Mutations in a minibinder against a Clostridiaceae PRD domain-containing protein

Target, a PRD domain-containing protein from Clostridiaceae (possibly a single domain of it): MEIYERLDILKMAGQISENTYEQVLRIIDYFNEEHLLQINEENGAMFITHLCIALRRMEQKEAIAGMEEEIYQEIRENSYYSRSKETLTHMEQLLGSTIPPEEKGYLMMHLCVLFEKTSAN

Starting binder: VSEAIAKLYRRIGVVDEEEAIKLAEELEEEGSGSKLRRLSYAAAVQAMENNLEDASEETRKAYERLREAFRRLMNQ

The two are predicted to dock like this:
């Protein structure tokens, strides 16, 4: 399965709006242009899927339980924490909206993993 | 941190609580990179499972395709 096929499945199943689909395409382009990181199925499937679901919840103003603090401590100790936090701020600018704290924790986790997978020598 | 991880694994379909705790403890003994990758998988699956309540059959089939692809990625 390719990453764009994943995105198409989510859209065709009515799980994301056309606007969310376009926003995620812009985010994928952002990583390619600003991080020289081509998001694909191998490195980004979890990130893209969770991002789509989070953006859908934000459009519907649906709140969720936040991440357990003990899990978030693992993220704070990750080598990519600072880069991921900065990247998430840039993503908010691309989206034109603030990401709720209950979503940020999960997106931070996925960003740390994305950077780990793509920074190996 | 083991209890929080076990809670997440239980939500994604681990059959019994003792197995979830054992898996969580094994993950904590791994390097941080491997642990975070497995946590990201669990979080993504949980996000999809939360959308399956009252979901149409088409939505369930779509998510099943996505979850099957996740399992293949985790087994590489």
């Amino acid at each position: 399965m390719e990453i764009y096929e994943r995105l198409d499945i989510l859209k065709m199943a009515g799980q994301i709006s056309e606007n969310t689909y376009e926003q995620v395409l812009r985010i994928i382009d952002y990583f390619n242009e600003e991080h020289l990181l081509q998001i694909n199925e191998e490195n980004g499937a979890m990130f893209i899927t969770h991002l789509c679901i989070a953006l859908r919840r934000m459009e519907q103003k649906e709140a969720i339980a936040g991440m357990e603090e003990e899990i978030y401590q693992e993220i704070r100790e990750n080598s990519y924490y600072s880069r991921s936090k900065e990247t998430l701020t840039h993503m908010e600018q691309l989206l034109g909206s603030t990401i709720p704290p209950e979503e940020k924790g999960y997106l931070m986790m996925h960003l740390c993993v994305l950077f780990e997978k793509t920074s190996a020598n | 941190v083991s209890e929080a991880i076990a809670k997440l694994y239980r939500r994604i379909g681990v059959v019994d609580e003792e197995e979830a705790i054992k898996l969580a403890e094994e993950l904590e003994e791994e390097g941080s990179g491997s642990k975070l990758r497995r946590l990201s998988y669990a979080a993504a699956v949980q996000a999809m499972e939360n959308n399956l309540e009252d979901a149409s059959e088409e939505t369930r089939k779509a998510y099943e395709r996505l979850r099957e692809a996740f399992r293949r990625l985790m087994n590489q």

All structures and effects on binding described here are computed estimates, and none has been tested by experiment.

Mutant 1. Predicted affinity following p.Leu39Phe decreases relative to the starting design, which remains the incumbent. The mutation places a larger, aromatic side chain in binder helix 3. Neither design settles into a reliable position on the target, so contacts cannot explain the decline.

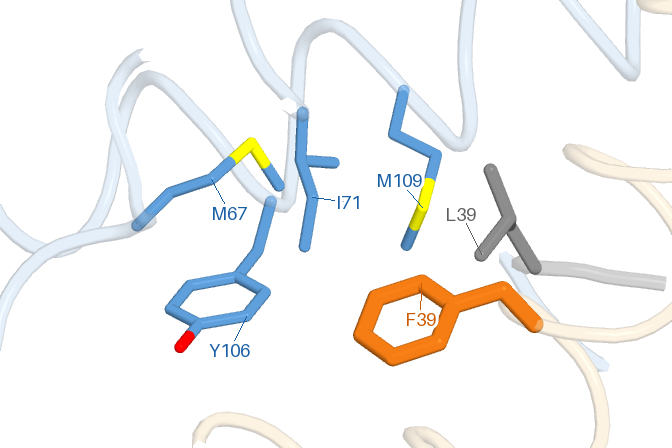
Binder p.Leu39Phe with target Met67, Ile71, Tyr106 and Met109; close-ups show the old side chain in gray, the new one in orange and target residues in blue. Dashes in these pictures mark polar contacts in a single prediction; a bond that most other predictions lack is treated as absent in the text.

Mutant 2. The mutation examined here is p.Leu66Val, and modeled binding worsens. Valine is shorter than leucine and less favorable in a helix, either of which might matter in binder helix 4. Again there is no dependable complex to inspect, and Leu66 stays.

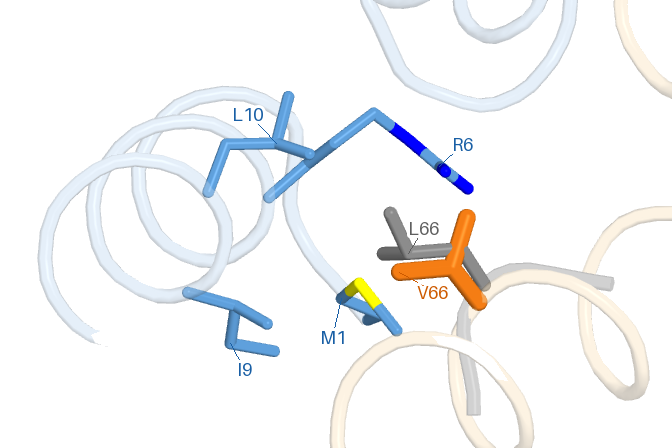
Binder p.Leu66Val with target Met1, Arg6, Ile9 and Leu10.

Mutant 3. The binder bearing p.Ala47Glu + p.Thr59His is predicted to outperform the incumbent. A well-defined complex appears for the first time. In binder helix 3, Glu47 lies against target His50 and forms a salt bridge with target Arg57. In helix 4, His59 hydrogen-bonds to the backbone of target Met12 and touches target Ala13. These polar pairings plausibly fix the orientation of both helices, though their contributions cannot be separated. Both mutations are carried forward.

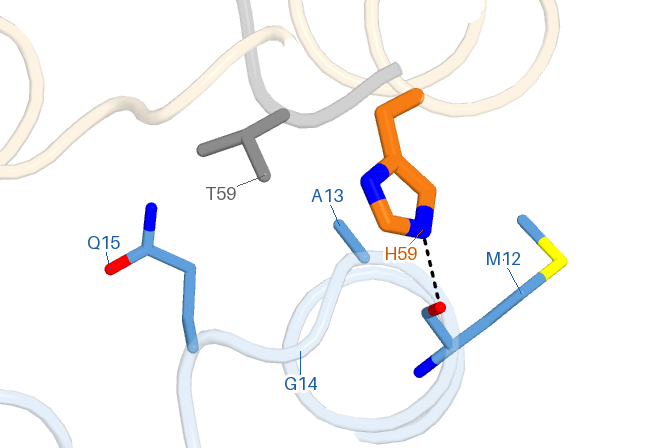
Binder p.Thr59His with target Met12, Ala13, Gly14 and Gln15.

Mutant 4. The p.Phe70Leu variant is expected to associate with the target less readily than the incumbent does. Phe70, in binder helix 4, rests against target Arg6, Ala45, Met46 and Thr49; the smaller leucine keeps all but Thr49. Binder Met48 picks up that threonine and binder Leu66 reaches target Leu10, while binder Tyr63 loses target Ala13. The repacking apparently fails to compensate, and Phe70 stays.

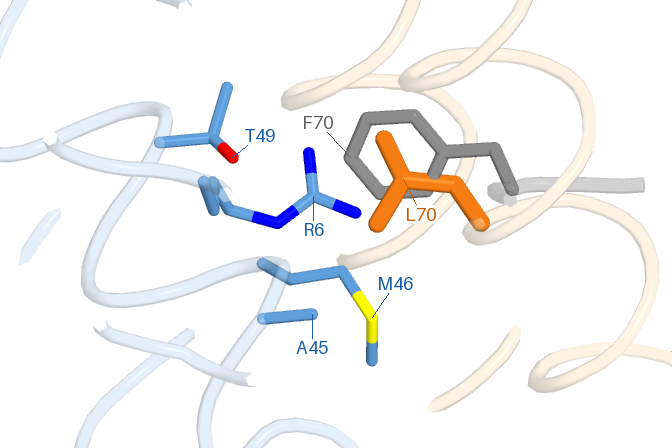
Binder p.Phe70Leu with target Arg6, Ala45, Met46 and Thr49.

Mutant 5. With p.Asn51Arg, computed affinity stays at about the incumbent's level. Asn51, in binder helix 3, only grazes target Gln15 and Ile53. Arginine lies against both and forms a salt bridge with target Glu62, but also brings its positive charge near target Arg57. Repulsion may offset the added contacts, and the mutation is not adopted here.

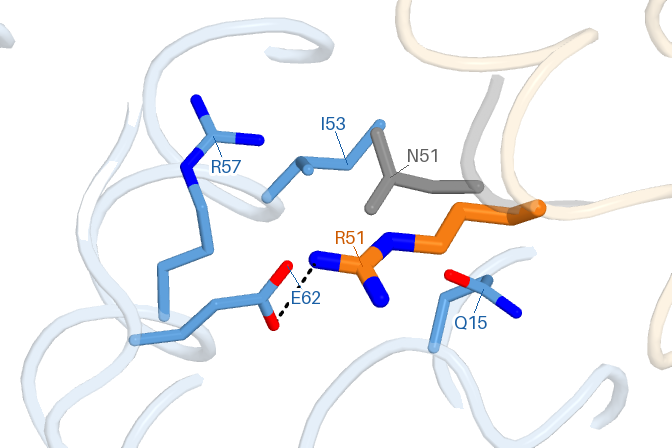
Binder p.Asn51Arg with target Gln15, Ile53, Arg57 and Glu62.

Mutant 6. The pair under test is p.Tyr63Leu + p.Ala69Ser, and predicted binding improves. Both sit in binder helix 4. Leu63 keeps the tyrosine's packing against target Ala13 and Gln15 but gives up the hydrogen bond to Gln15. Where Ala69 touches target Met1, Ser69 offers a hydroxyl that hydrogen-bonds to target Glu41. Binder Tyr41 and Leu73 also gain target Met46, and binder Leu66 gains target Leu10, suggesting a closer overall fit. The double mutant becomes the incumbent.

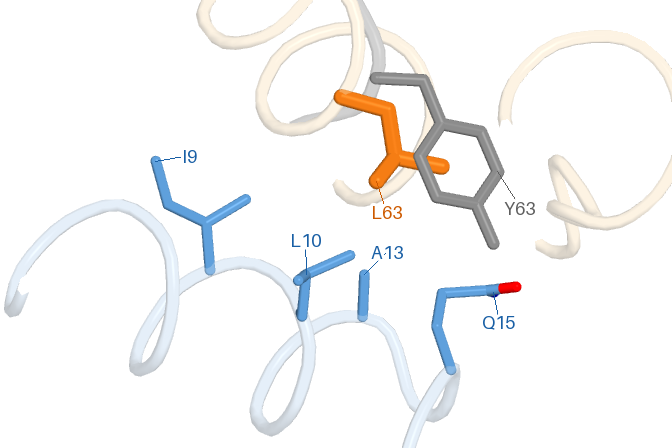
Binder p.Tyr63Leu with target Ile9, Leu10, Ala13 and Gln15.

Mutant 7. The binder carrying p.Glu53Thr + p.Phe70Ile performs like the incumbent in the model. Binder Glu53, in helix 3, only brushes target Gln15, and threonine has no lasting contact. Binder Ile70 keeps target Arg6, Ala45 and Met46 but loses Thr49. Elsewhere, binder Glu47 gains target Ile53, while binder His59 and Leu73 shed contacts. The contacts do not show why these losses are tolerated. Neither mutation is kept.

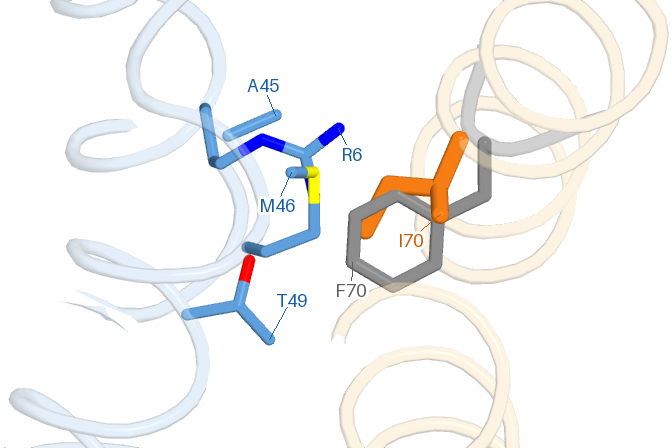
Binder p.Phe70Ile with target Arg6, Ala45, Met46 and Thr49.

Mutant 8. The p.Leu52Arg + p.Leu73Tyr variant is predicted to associate far less readily than the incumbent, and no reliable complex forms. In the incumbent, binder Leu52 in helix 3 skims target Gln15, whereas Leu73 in helix 4 fits against target Glu41, Glu42 and Met46. Tyrosine may be too bulky there, or the new arginine may be disruptive. Both are discarded.

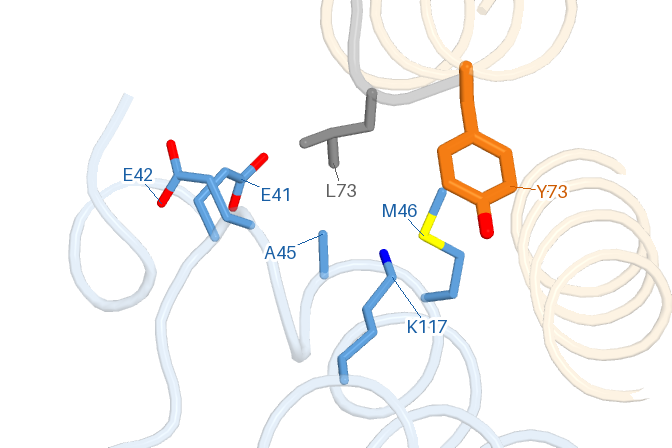
Binder p.Leu73Tyr, laid onto the earlier design's pose, with target Glu41, Glu42, Ala45, Met46 and Lys117.

Mutant 9. Following p.Asn51Arg + p.Phe70Leu, predicted affinity increases over the incumbent's. Binder Asn51 touches target Ile53 and makes a backbone hydrogen bond to target Arg56; arginine instead extends along target Gln15, Ile53 and Arg56, despite the like charge. Binder Leu70 again gives up target Thr49, while binder Leu8 gains target Tyr106 and binder Glu47 gains target Ile53. Singly, on an earlier incumbent, the arginine is neutral and the leucine unfavorable, so the gain may depend on their combination or on the intervening changes at binder positions 63 and 69. Both are carried forward.

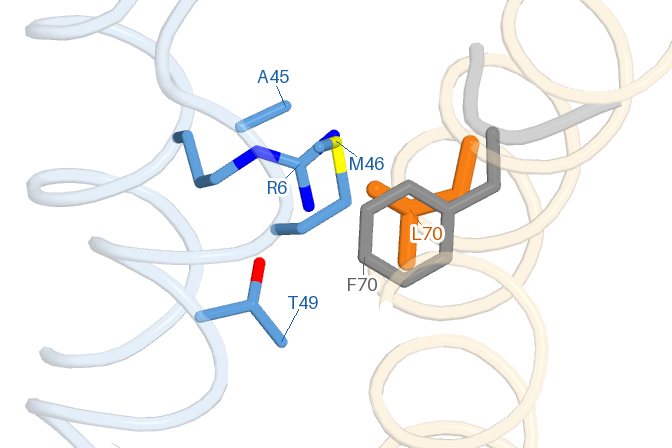
Binder p.Phe70Leu beside target Arg6, Ala45, Met46 and Thr49.

Mutant 10. Next comes p.Gly33Pro + p.Leu70Ala, and modeled binding worsens sharply, leaving the binder's placement uncertain. Alanine is probably too short to replace binder Leu70 against target Arg6, Ala45 and Met46. Binder Gly33 hardly reaches target Glu116, but proline could distort its loop, so either mutation may be responsible. The incumbent stands.

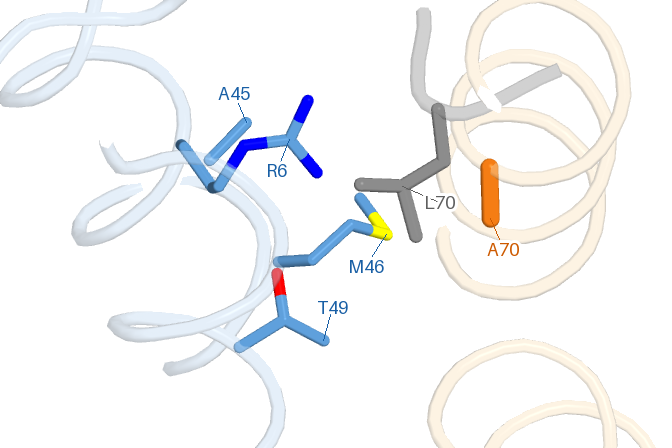
Binder p.Leu70Ala with target Arg6, Ala45, Met46 and Thr49.

Mutant 11. The binder bearing p.Ala4Lys + p.Arg37Gln is computed to perform about as well as the incumbent. In binder helix 1, Ala4 sits against target Glu70, which lysine scarcely touches despite its complementary charge. In helix 3, Gln37 keeps the arginine's contact with target Val113 and adds target Lys117. Binder Leu8 loses target Tyr106, and binder Lys35 its salt bridge to target Glu74. Gains and losses may cancel, and neither mutation is retained.

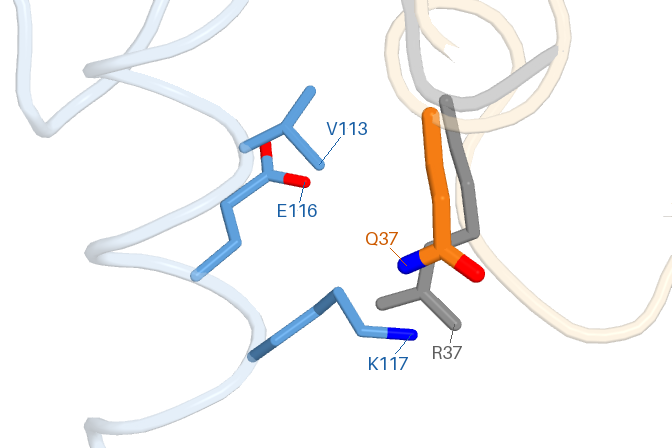
Binder p.Arg37Gln with target Val113, Glu116 and Lys117.

Mutant 12. The p.Leu66Trp variant is expected to associate much less readily than the incumbent, and has no trustworthy docked position. Binder Leu66 nestles among target Met1, Arg6, Ile9 and Leu10, with a backbone hydrogen bond to Arg6. The large indole probably cannot fit. Since valine also fares worse in the starting design, this site seems to suit leucine's size and shape, and Leu66 stays.

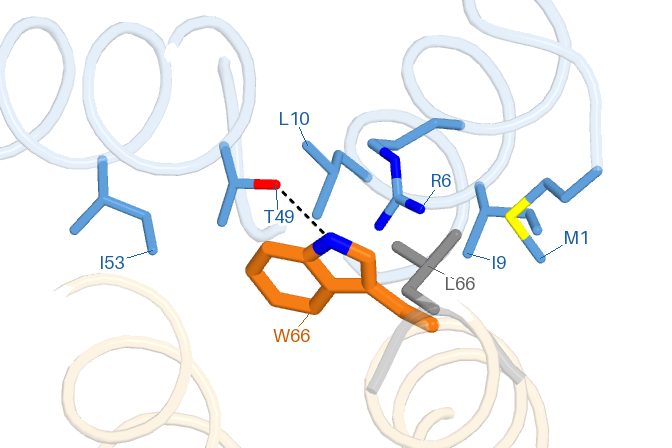
Binder p.Leu66Trp with target Met1, Arg6, Ile9, Leu10, Thr49 and Ile53.

Mutant 13. After p.Ser32Gly + p.Leu73Ile, predicted affinity is roughly maintained. Glycine removes the marginal contact between binder loop residue Ser32 and target Glu74. Binder Ile73 keeps target Glu41 and Glu42 and adds Met46, consistent with a conservative exchange. Binder Arg72 gains a salt bridge to target Glu42, while binder Tyr41 loses its hydrogen bond to target Lys117. The incumbent is unchanged.

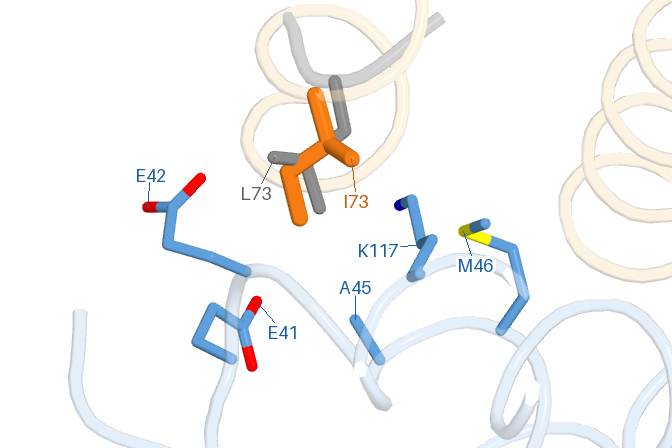
Binder p.Leu73Ile with target Glu41, Glu42, Ala45, Met46 and Lys117.

Mutant 14. The mutations considered here are p.Leu36Gln + p.Arg51Asn, and computed binding worsens greatly, with no well-defined complex. Binder Leu36, in helix 3, lies against target Asn78 and Met109, and binder Arg51 against target Gln15, Ile53 and Arg56. Earlier designs dock with Asn51, which casts suspicion on the polar glutamine replacing a hydrophobic contact, but no mutant isolates it. Both are dropped.

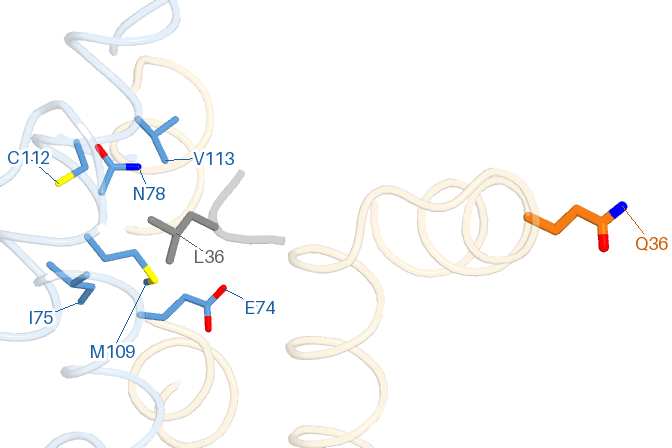
Binder p.Leu36Gln, laid onto the earlier design's pose, with target Glu74, Ile75, Asn78, Met109, Cys112 and Val113.

Mutant 15. The binder with p.Ala4Leu is predicted to outperform the incumbent. Binder Ala4 reaches only target Glu70, whereas leucine spans target Glu70, Ile71 and Glu74. Covering the isoleucine and the nonpolar stems of the glutamates probably helps, and lysine in mutant 11 achieves no such packing. Although binder Tyr41 loses its hydrogen bond to target Lys117, Leu4 is carried forward.

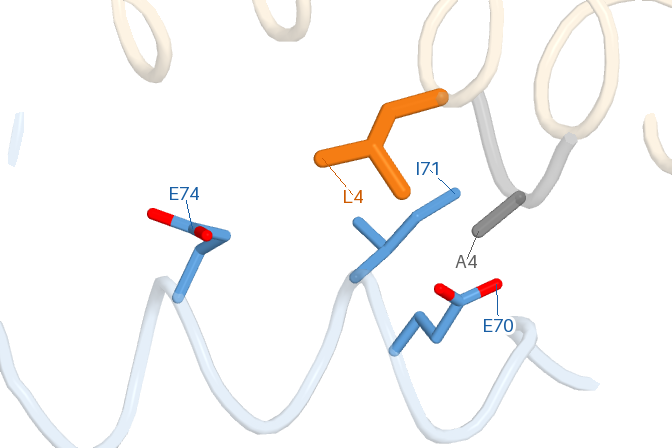
Binder p.Ala4Leu, with the old binder laid onto the new pose, beside target Glu70, Ile71 and Glu74.

Mutant 16. The p.Leu27Ile variant is modeled as associating more readily than the incumbent, and replaces it. Neither side chain at this position in binder helix 2 makes a persistent target contact. Binder Leu36, however, moves from target Met109 and Val113 to target Ile75. Altered packing within the binder may shift helix 3, but the contacts do not establish a cause.

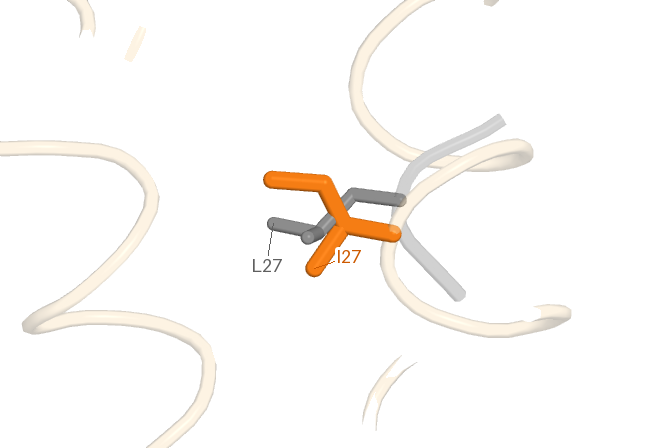
Binder p.Leu27Ile, with no target residue close enough to be drawn.

Mutant 17. Predicted affinity following p.Ser40Ala + p.Leu52Ile falls below the incumbent's. In binder helix 3, Ser40 hydrogen-bonds to target His110 and touches target Val113. Alanine contacts target Met46, Met109 and Val113 but has no hydroxyl for that bond. Binder position 52 makes no stable contact with either side chain, and binder Leu73 loses target Met46. The missing hydrogen bond is a plausible cause, though the mutations are not tested apart. Neither is kept.

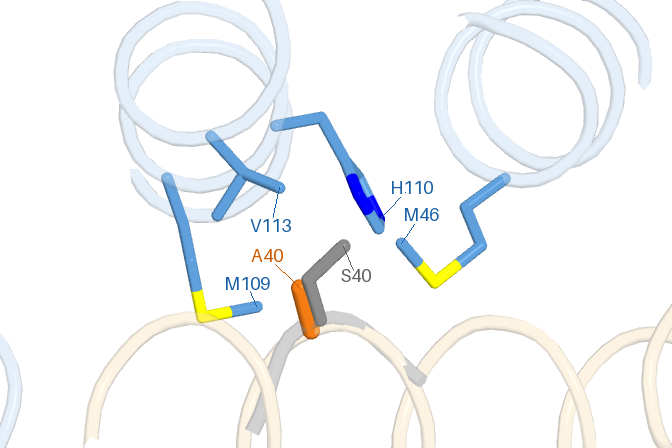
Binder p.Ser40Ala with target Met46, Met109, His110 and Val113.

The best design is mutant 16, which carries p.Ala4Leu + p.Leu27Ile + p.Ala47Glu + p.Asn51Arg + p.Thr59His + p.Tyr63Leu + p.Ala69Ser + p.Phe70Leu. It has a confidently modeled interface and is predicted to bind far better than the starting design.

Final binder: VSELIAKLYRRIGVVDEEEAIKLAEEIEEEGSGSKLRRLSYAAAVQEMENRLEDASEEHRKALERLRESLRRLMNQ

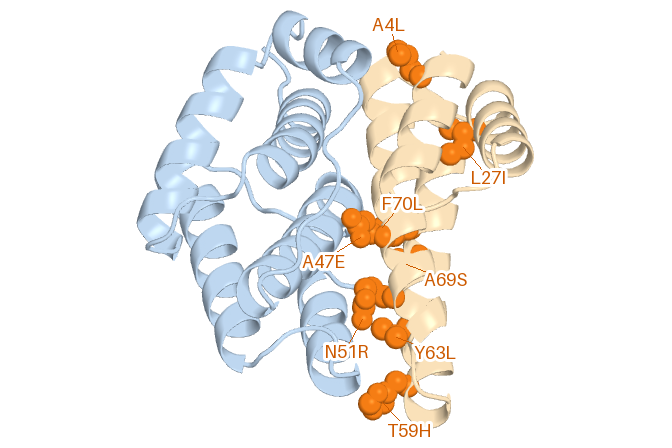
The whole final complex, with the target in pale blue, the binder in pale orange and side chains that differ from the start as orange spheres.

The predictions favor medium-sized aliphatic side chains along binder helix 4: Leu63 against target Ala13 and Gln15, Leu66 against target Ile9 and Leu10, and Leu70 and Leu73 around target Met46. Isoleucine appears tolerable at binder positions 70 and 73, and the merit of Leu70 depends on context. On another patch, binder Leu4, Leu8 and Leu36 cover the region of target Glu70, Ile71, Ile75 and Tyr106, where leucine at position 4 helps on its own. So does binder Ile27, away from the interface.

The models also favor polar side chains with specific partners. Binder Glu47 pairs with target His50 and Arg57, and binder His59 with the target backbone at Ala13; their joint arrival first defines the complex. Binder Ser40 and Ser69 offer small hydroxyl groups to target His110 and Glu41, respectively. Binder Lys7, Arg11 and Lys35 meet the acidic target residues Glu70, Glu68 and Glu74, while the long binder Arg51 reaches target Gln15 and Ile53.

The predictions disfavor valine or tryptophan at binder position 66 and, in the starting design, phenylalanine at 39. Less certainly, because each comes with a second mutation, they argue against tyrosine at 73, alanine at 70, glutamine at 36 and loss of the hydroxyl at 40.